Shaping a nanobody against a GYD domain protein

The starting design is a nanobody that sits against the helices of a GYD domain-containing protein from Gammaproteobacteria, holding on through its CDR2 and CDR3 loops. All structures and outcomes here are model predictions, and experiments might tell a different story.

Target sequence: MAMMFCVGTYSASAMKGFVANPTQDRKEIVKAMSASTGIELIDFQLTRGIFDFVAVVDGSIDQAMAVKIAVGSTGAFDQFHILEAFDITNAATLAQTTLQNYVPPQGK

Starting nanobody: QVQLQESGGGLVQAGGSLRLSCAASGRLADLGALGWYRQAPGKERELVATIYSNGKADYADSVRGRFTIARDNAKNTVYLQMNSLNPEDTAVYYCNAMRLLADLIGADDYWGQGTQVTVSS

Predicted structure:
């Protein structure tokens, strides 16, 4: 189980859906969808800026990928990215070993 | 199409209980969410409780611990058990159903006609 952040942008056709029904409760729709998938929705917000939404979820990366494939196949998104939270300590520790052995292409 | 019919409203003394029922014309198992909203005179309609397809429920803070939502798929009915009622719970209570569209992005909402709940002090 891992915390993940799903972010992305809606397609033009999805934006037409918002215009056609501006009172829709998008958060409740996403909650209902997540209940059918086994991934846990922690929070969902429509946002301004480089992304149109952020969903905070808890589950497996395979579950998040299945959601991405399923909803991506609808044509509702131009972008959909899954950002997995990680513990930098283990990666940084491994990086120390890599630096010790690394020879840059230009030499040392 | 889903049609919803509420029943069980009425007049009750403060501290009392009521059980609202909402009968659906379609299969409840095909719906993404079922819920209860309420609207007091002069106020906006507010969410009271929702039950999702996985059986989990969510409640407004004002009713958590006092109200229980449940569904019976065999009877195509969703219930709202309301305990420890107070005059602030006086409102028209509406049943709501949400059907996710096949694209998993859109949804249709269906509403009942409402049932009056009045809690006297």
């Amino acid at each position: 189980m891992a915390m993940m952040f799903c972010v992305g942008t809606y397609s033009a056709s999805a934006m037409k859906g918002f215009v056609a029904n501006p009172t829709q409760d998008r958060k409740e729709i996403v909650k209902a969808m997540s209940a059918s998938t086994g991934i846990e929705l922690i929070d969902f917000q429509l946002t301004r800026g480089i992304f149109d939404f952020v969903a905070v979820v808890d589950g497996s990366i395979d579950q998040a990928m299945a959601v991405k494939i399923a909803v991506g196949s609808t044509g509702a998104f131009d972008q959909f990215h899954i950002l997995e939270a990680f513990d930098i300590t283990n990666a940084a520790t491994l990086a120390q070993t890599t630096l010790q052995n690394y020879v840059p292409p230009q030499g040392k | 199409q889903v049609q919803l019919q509420e029943s069980g409203g009425g007049l009750v003394q403060a501290g009392g209980s009521l059980r609202l029922s909402c009968a659906a014309s379609g299969r409840l198992a095909d719906l993404g969410a079922l819920g209860w909203y309420r609207q007091a005179p002069g106020k906006e309609r507010e969410l009271v409780a929702t039950i999702y397809s996985n059986g989990k429920a969510d409640y407004a803070d004002s009713v958590r611990g006092r109200f229980t939502i449940a569904r019976d798929n065999a009877k195509n009915t969703v219930y709202l058990q309301m305990n420890s009622l107070n005059p602030e719970d006086t409102a028209v209570y509406y049943c709501n159903a949400m059907r996710l569209l096949a694209d998993l992005i859109g949804a249709d909402d269906y509403w009942g006609q409402g049932t009056q709940v009045t809690v006297s002090s």

Numbering is sequential along each chain, with no antibody scheme. In CDR2, Y52 hydrogen-bonds to target E28 and K31, and D58 forms a salt bridge with that lysine. In CDR3, M98 and L100 lie along the same helix, while I105 nestles among target V71, T74, A76 and F77. Every substitution is in the binder, and each design is compared with its parent, the best design so far.

Q: What do T50I and Y52E, both in CDR2, do to the starting design?

A: They bring a predicted loss. T50 only grazes target E28, but Y52 bonds to it and rests on target K31, A32 and A35. Glutamate would remove the ring and put like charges together. The variant cannot be placed reliably, so this remains an inference.

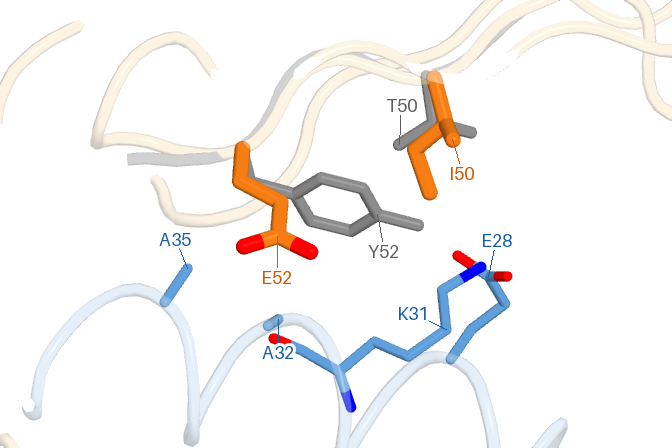
Y52E and T50I, overlaid on the parent's pose near target E28, K31 and A35, with old side chains gray, new ones orange and target residues blue. Only one of the repeated predictions is pictured each time, with dashes for its possible hydrogen bonds; only those that persist from model to model count as bonds in the text.

Q: How does N54L in CDR2 fare alongside G106N in CDR3?

A: The predicted gain is large. Position 54 shifts its contact from target A35 to S36. Where glycine only brushed target R26, N106 hydrogen-bonds to it and to the target's A14 backbone, and lies against G17. Binder L104 also settles onto target A70. The new bonds plausibly anchor the loop, though the two substitutions share the credit. This design becomes the parent.

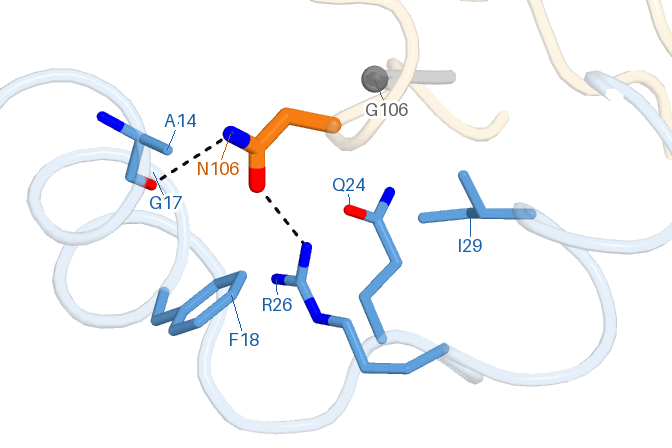
G106N beside target A14, G17 and R26.

Q: What follows from G32A in CDR1 with Y52R in CDR2?

A: A large predicted loss follows, with no dependable pose. Binder G32 hardly reaches target A32, whereas Y52 covers that helix and bonds to target E28. Arginine could pair with the glutamate, but it would probably replace the flat ring poorly and sit uneasily near target K31.

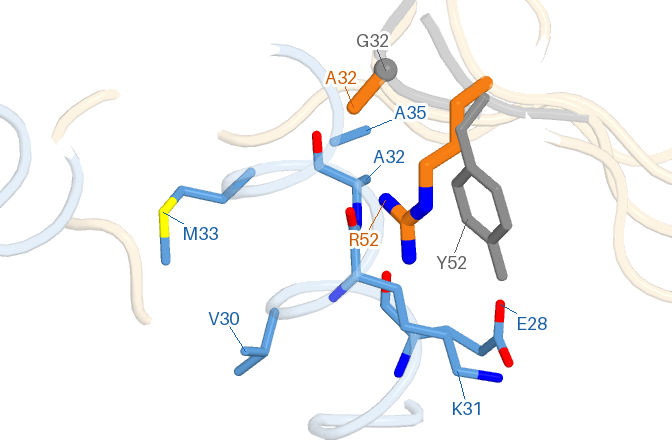
Y52R and G32A, overlaid on the parent's pose near target E28, K31 and A32.

Q: What if L54N restores the CDR2 asparagine while L104G changes CDR3?

A: The result is a large predicted loss, and the binder's placement is uncertain. In the parent, L54 touches target S36, and L104 rests on target A70, V71 and T74. Glycine would leave that largely nonpolar patch uncovered and may loosen the loop.

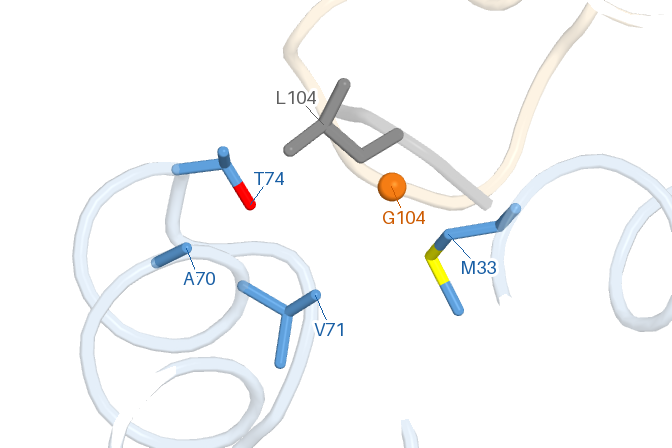
L104G with target M33, A70, V71 and T74.

Q: How does CDR3 respond to D103L and A107P?

A: It suffers a large predicted loss. Both parent residues bond through their backbones, D103 to target T74 and A107 to target Q24. Proline lacks a backbone NH and restricts the chain's shape, which could upset this arrangement, but no trustworthy pose is available to check.

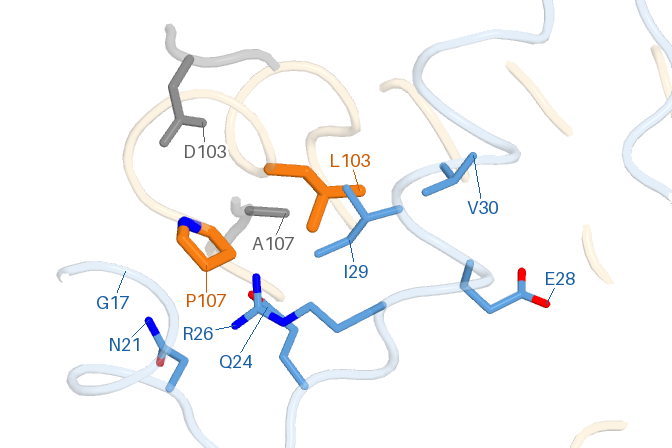
D103L and A107P, overlaid on the parent's pose near target Q24, R26 and I29.

Q: What happens with T50H and Y52K in CDR2?

A: This pair gives a large predicted loss and no settled pose. Histidine adds bulk beside target E28, and lysine removes the ring lying over target K31, A32 and A35. Acidic and basic replacements for Y52 have both accompanied losses, suggesting that the tyrosine's shape matters more than added charge.

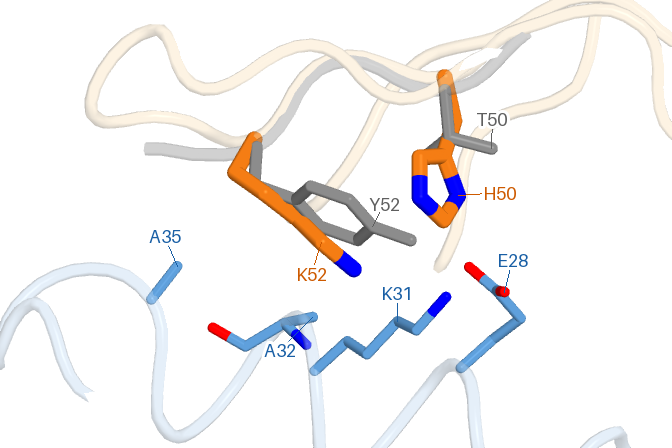
Y52K and T50H, overlaid on the parent's pose near target E28, K31 and A35.

Q: Where does G32A in CDR1 lead when paired with I105V in CDR3?

A: It leads to a predicted gain. Binder A32 remains at the fringe. V105 gives up isoleucine's contact with target A14 but keeps target Y10, F18, A76 and F77, plus the backbone bond to R26. The smaller side chain may fit this aromatic pocket more comfortably, although the contacts show no clear cause. Since G32A is tolerated here, Y52R looks responsible for their earlier joint loss. Both substitutions carry forward.

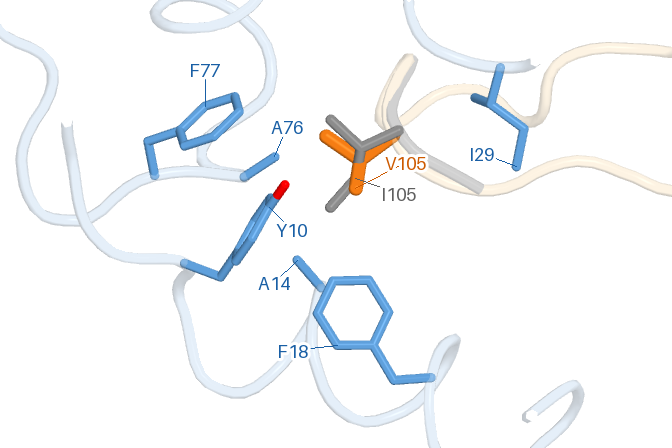
I105V among target Y10, A14, F18 and F77.

Q: What comes of T50K and L54Y in CDR2?

A: A large loss is predicted. Yet K50 makes a salt bridge with target E28, which threonine scarcely reached, and Y54 touches target A35 as well as S36. The contacts do not explain this outcome, a reminder that extra interactions need not improve a design.

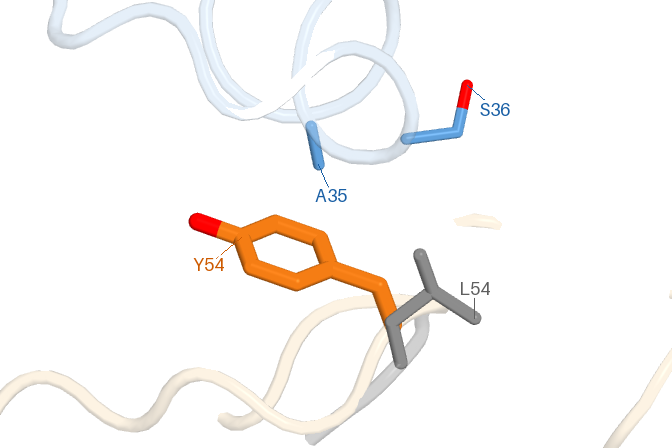
L54Y next to target A35 and S36.

Q: What is the effect of A33I in CDR1 with L54K in CDR2?

A: Predicted binding is essentially unchanged, so the parent stays. I33 reaches target E28, I29 and A32, well beyond alanine's faint touch. Meanwhile K54 all but leaves target S36, binder M98 loses target E28, and binder L100 loses target M33. The added and lost packing may cancel out.

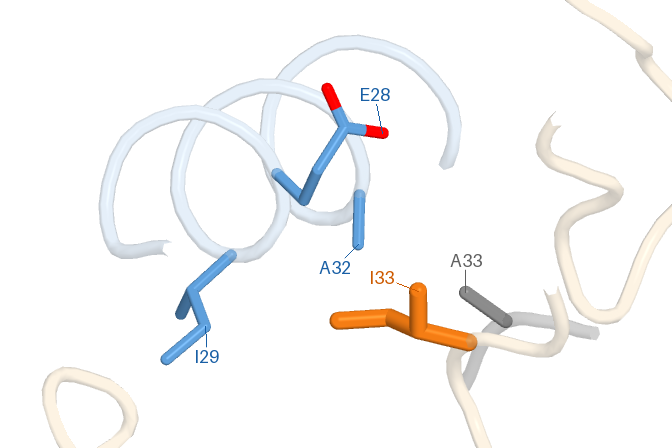
A33I against target E28, I29 and A32.

Q: How do L100Q and D109P in CDR3 turn out?

A: They produce a large predicted loss, with no credible placement. In the parent, L100 leans on target M33 and D109 hydrogen-bonds to target Q24. Glutamine is probably too polar a partner for methionine, and proline would forfeit aspartate's side-chain bond while stiffening the loop.

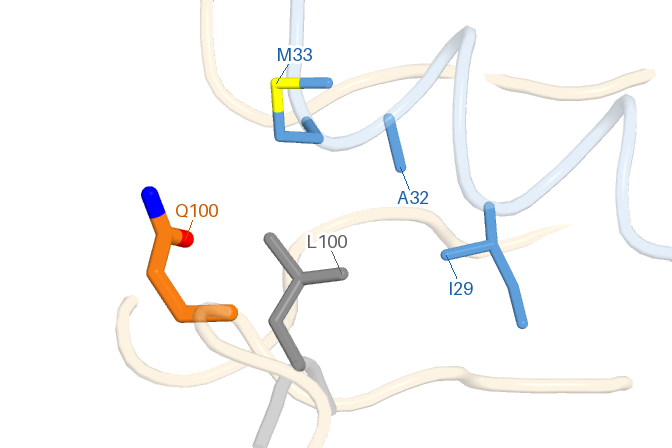
L100Q, overlaid on the parent's pose near target I29, A32 and M33.

Q: What about L54N in CDR2 together with N106T in CDR3?

A: The model predicts a loss. N54 trades target S36 for A35, bonding to its backbone. T106 lies against target G17 and F18 but lacks asparagine's bonds to target A14 and R26. The shorter threonine seems unable to bridge those partners, though either substitution could contribute.

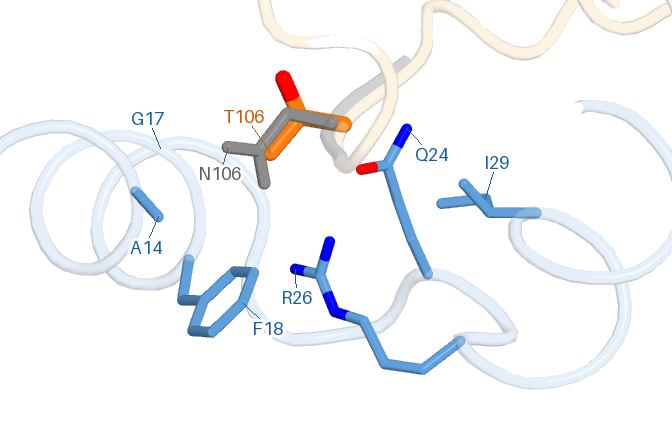
N106T near target A14, G17, F18 and R26.

Q: What results from T50N in CDR2 and L100E in CDR3?

A: The predicted loss is large, and the pose is unresolved. T50 makes little contact to lose, whereas replacing L100 would press a charge against nonpolar target M33. That mismatch is the likelier cause, and it echoes the design containing L100Q.

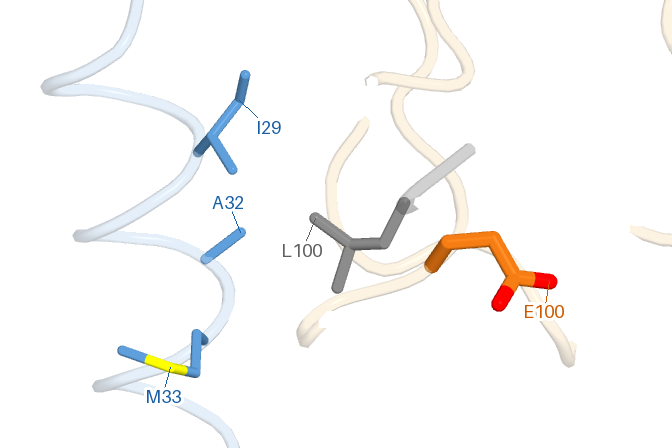
L100E with target I29, A32 and M33.

Q: How does the parent respond to T50R in CDR2 and D109F in CDR3?

A: It shows a predicted gain. R50 goes beyond threonine's glancing contact, lying along target E28 and forming a salt bridge with it. F109 exchanges a hydrogen bond to target Q24 for packing against Q24 and I29. Binder S53 also meets target A35 and S36. Charge pairing and nonpolar cover may both help, and this design is the new parent.

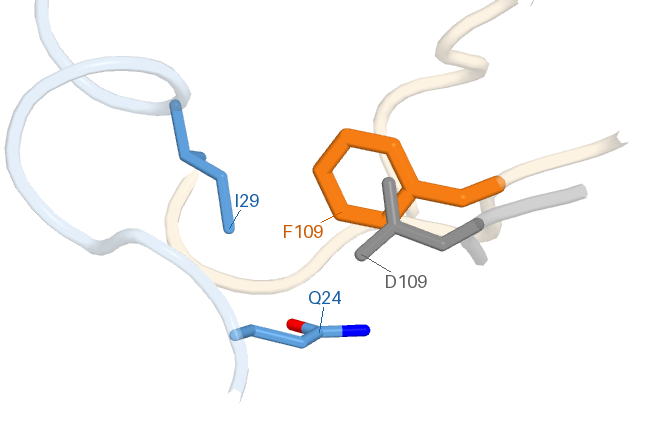
D109F beside target Q24 and I29.

Q: What do D58R in CDR2 and A107N in CDR3 bring?

A: They bring a large predicted loss and leave the placement in doubt. Although D58 sits near the like-charged target E28, it pairs with target K31, and arginine would turn that attraction into repulsion. Asparagine may also crowd the spot where A107 meets target I29.

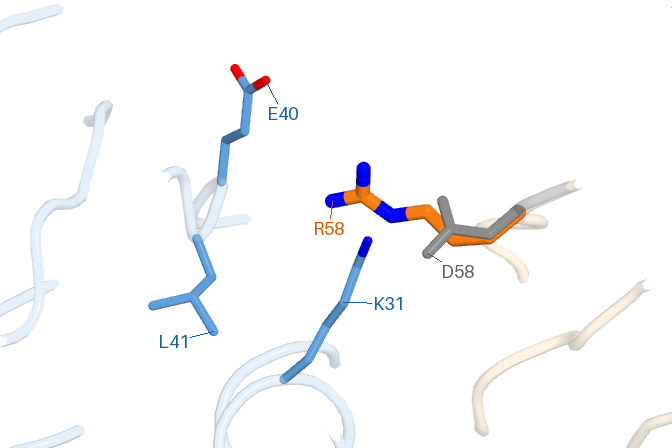
D58R, overlaid on the parent's pose near target K31, E40 and L41.

Q: How do L104G and N106T behave together in CDR3?

A: Their predicted cost is a large loss. G104 keeps only faint contacts in place of leucine's hold on target A70, V71 and T74. T106 touches target G17 and N21 without asparagine's hydrogen bonds, and binder D103 loses its bond to target T74. Both designs with L104G lose heavily, while L54N with N106T loses less, suggesting that L104 is especially important.

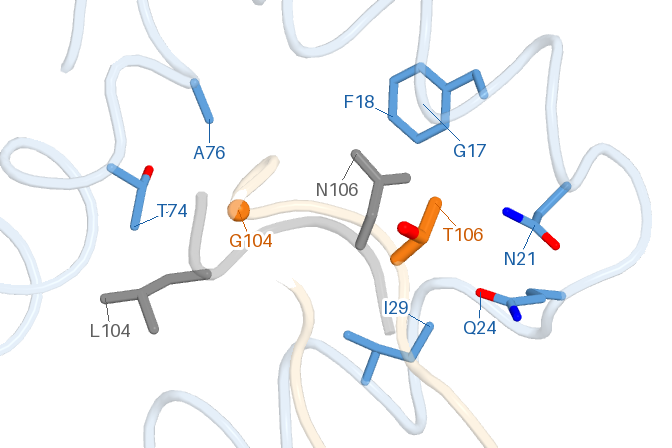
N106T and L104G near target G17, N21, T74 and A76.

Q: What changes with R50K in CDR2 and A107T in CDR3?

A: The design takes a large predicted loss. K50 keeps the salt bridge to target E28 but not arginine's packing. T107 still touches target I29, yet the backbone bond to target Q24 disappears, as do the binder's N106 bond to target R26 and F109 contact with Q24. The branched threonine may displace the loop, although lysine at 50 has now appeared in two losses.

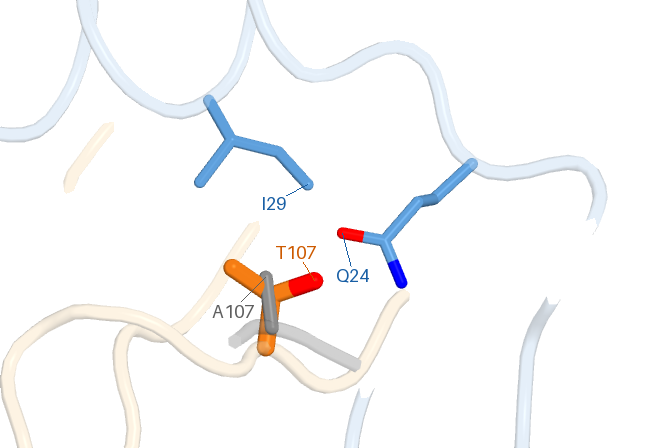
A107T beside target Q24 and I29.

Q: What is the outcome of L100V and V105T in CDR3?

A: It is a large predicted loss. V100 retains target M33 and adds I29. T105 keeps target Y10, F18 and the backbone bond to R26, but loses F77. Threonine resembles valine in shape, so burying its hydroxyl among aromatic rings is a plausible cost, though L100V may contribute too.

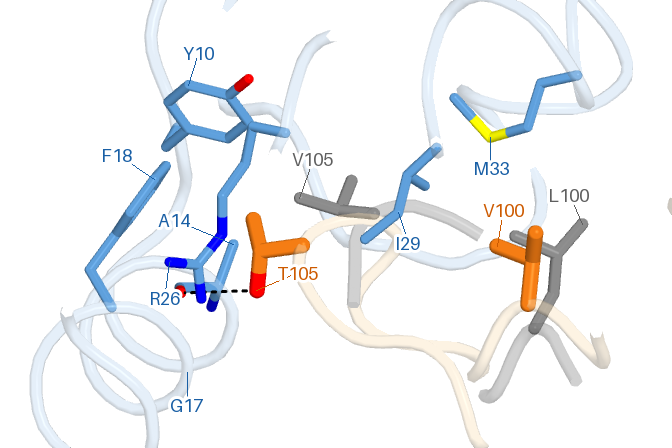
V105T and L100V among target Y10, F18, I29 and M33.

The best design overall is the one reached with T50R and D109F. It also carries G32A, N54L, I105V and G106N, and shows a large predicted gain over the start, with a confidently modelled interface.

Final nanobody: QVQLQESGGGLVQAGGSLRLSCAASGRLADLAALGWYRQAPGKERELVARIYSLGKADYADSVRGRFTIARDNAKNTVYLQMNSLNPEDTAVYYCNAMRLLADLVNADFYWGQGTQVTVSS

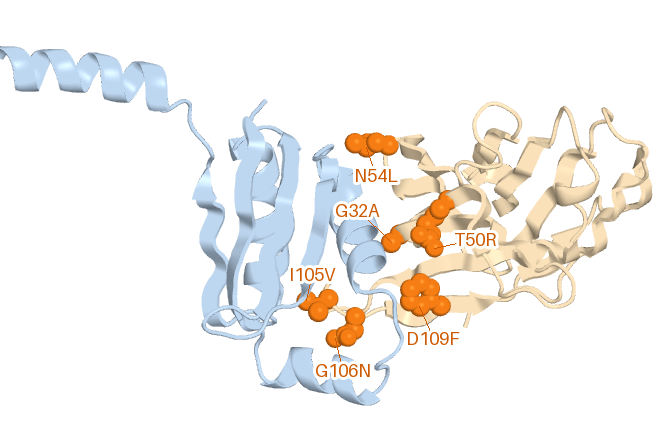
The final complex, with the target pale blue, the binder pale orange and side chains that differ from the start as orange spheres.

What this target wants, as far as the predictions go, is charge matching along one helix and nonpolar packing beside it. In CDR2 they favor arginine at 50 against target E28, tyrosine at 52 across the helix, and aspartate at 58 facing target K31. Leucine at 54 is retained, though its role is less certain.

In CDR3 they favor nonpolar side chains: leucine at 100 on target M33, leucine at 104 on target A70 and V71, valine at 105 in the aromatic pocket, and phenylalanine at 109 over target I29. Asparagine at 106 links target A14 and R26, and a small alanine at 107 suits the backbone bond to target Q24.

The predictions argue against charged replacements for binder Y52, lysine at 50, charge reversal at 58, polar groups at 100 or 105, glycine at 104, larger residues at 107, and proline at 107 or 109. Because substitutions come in pairs, each single-position preference remains an inference.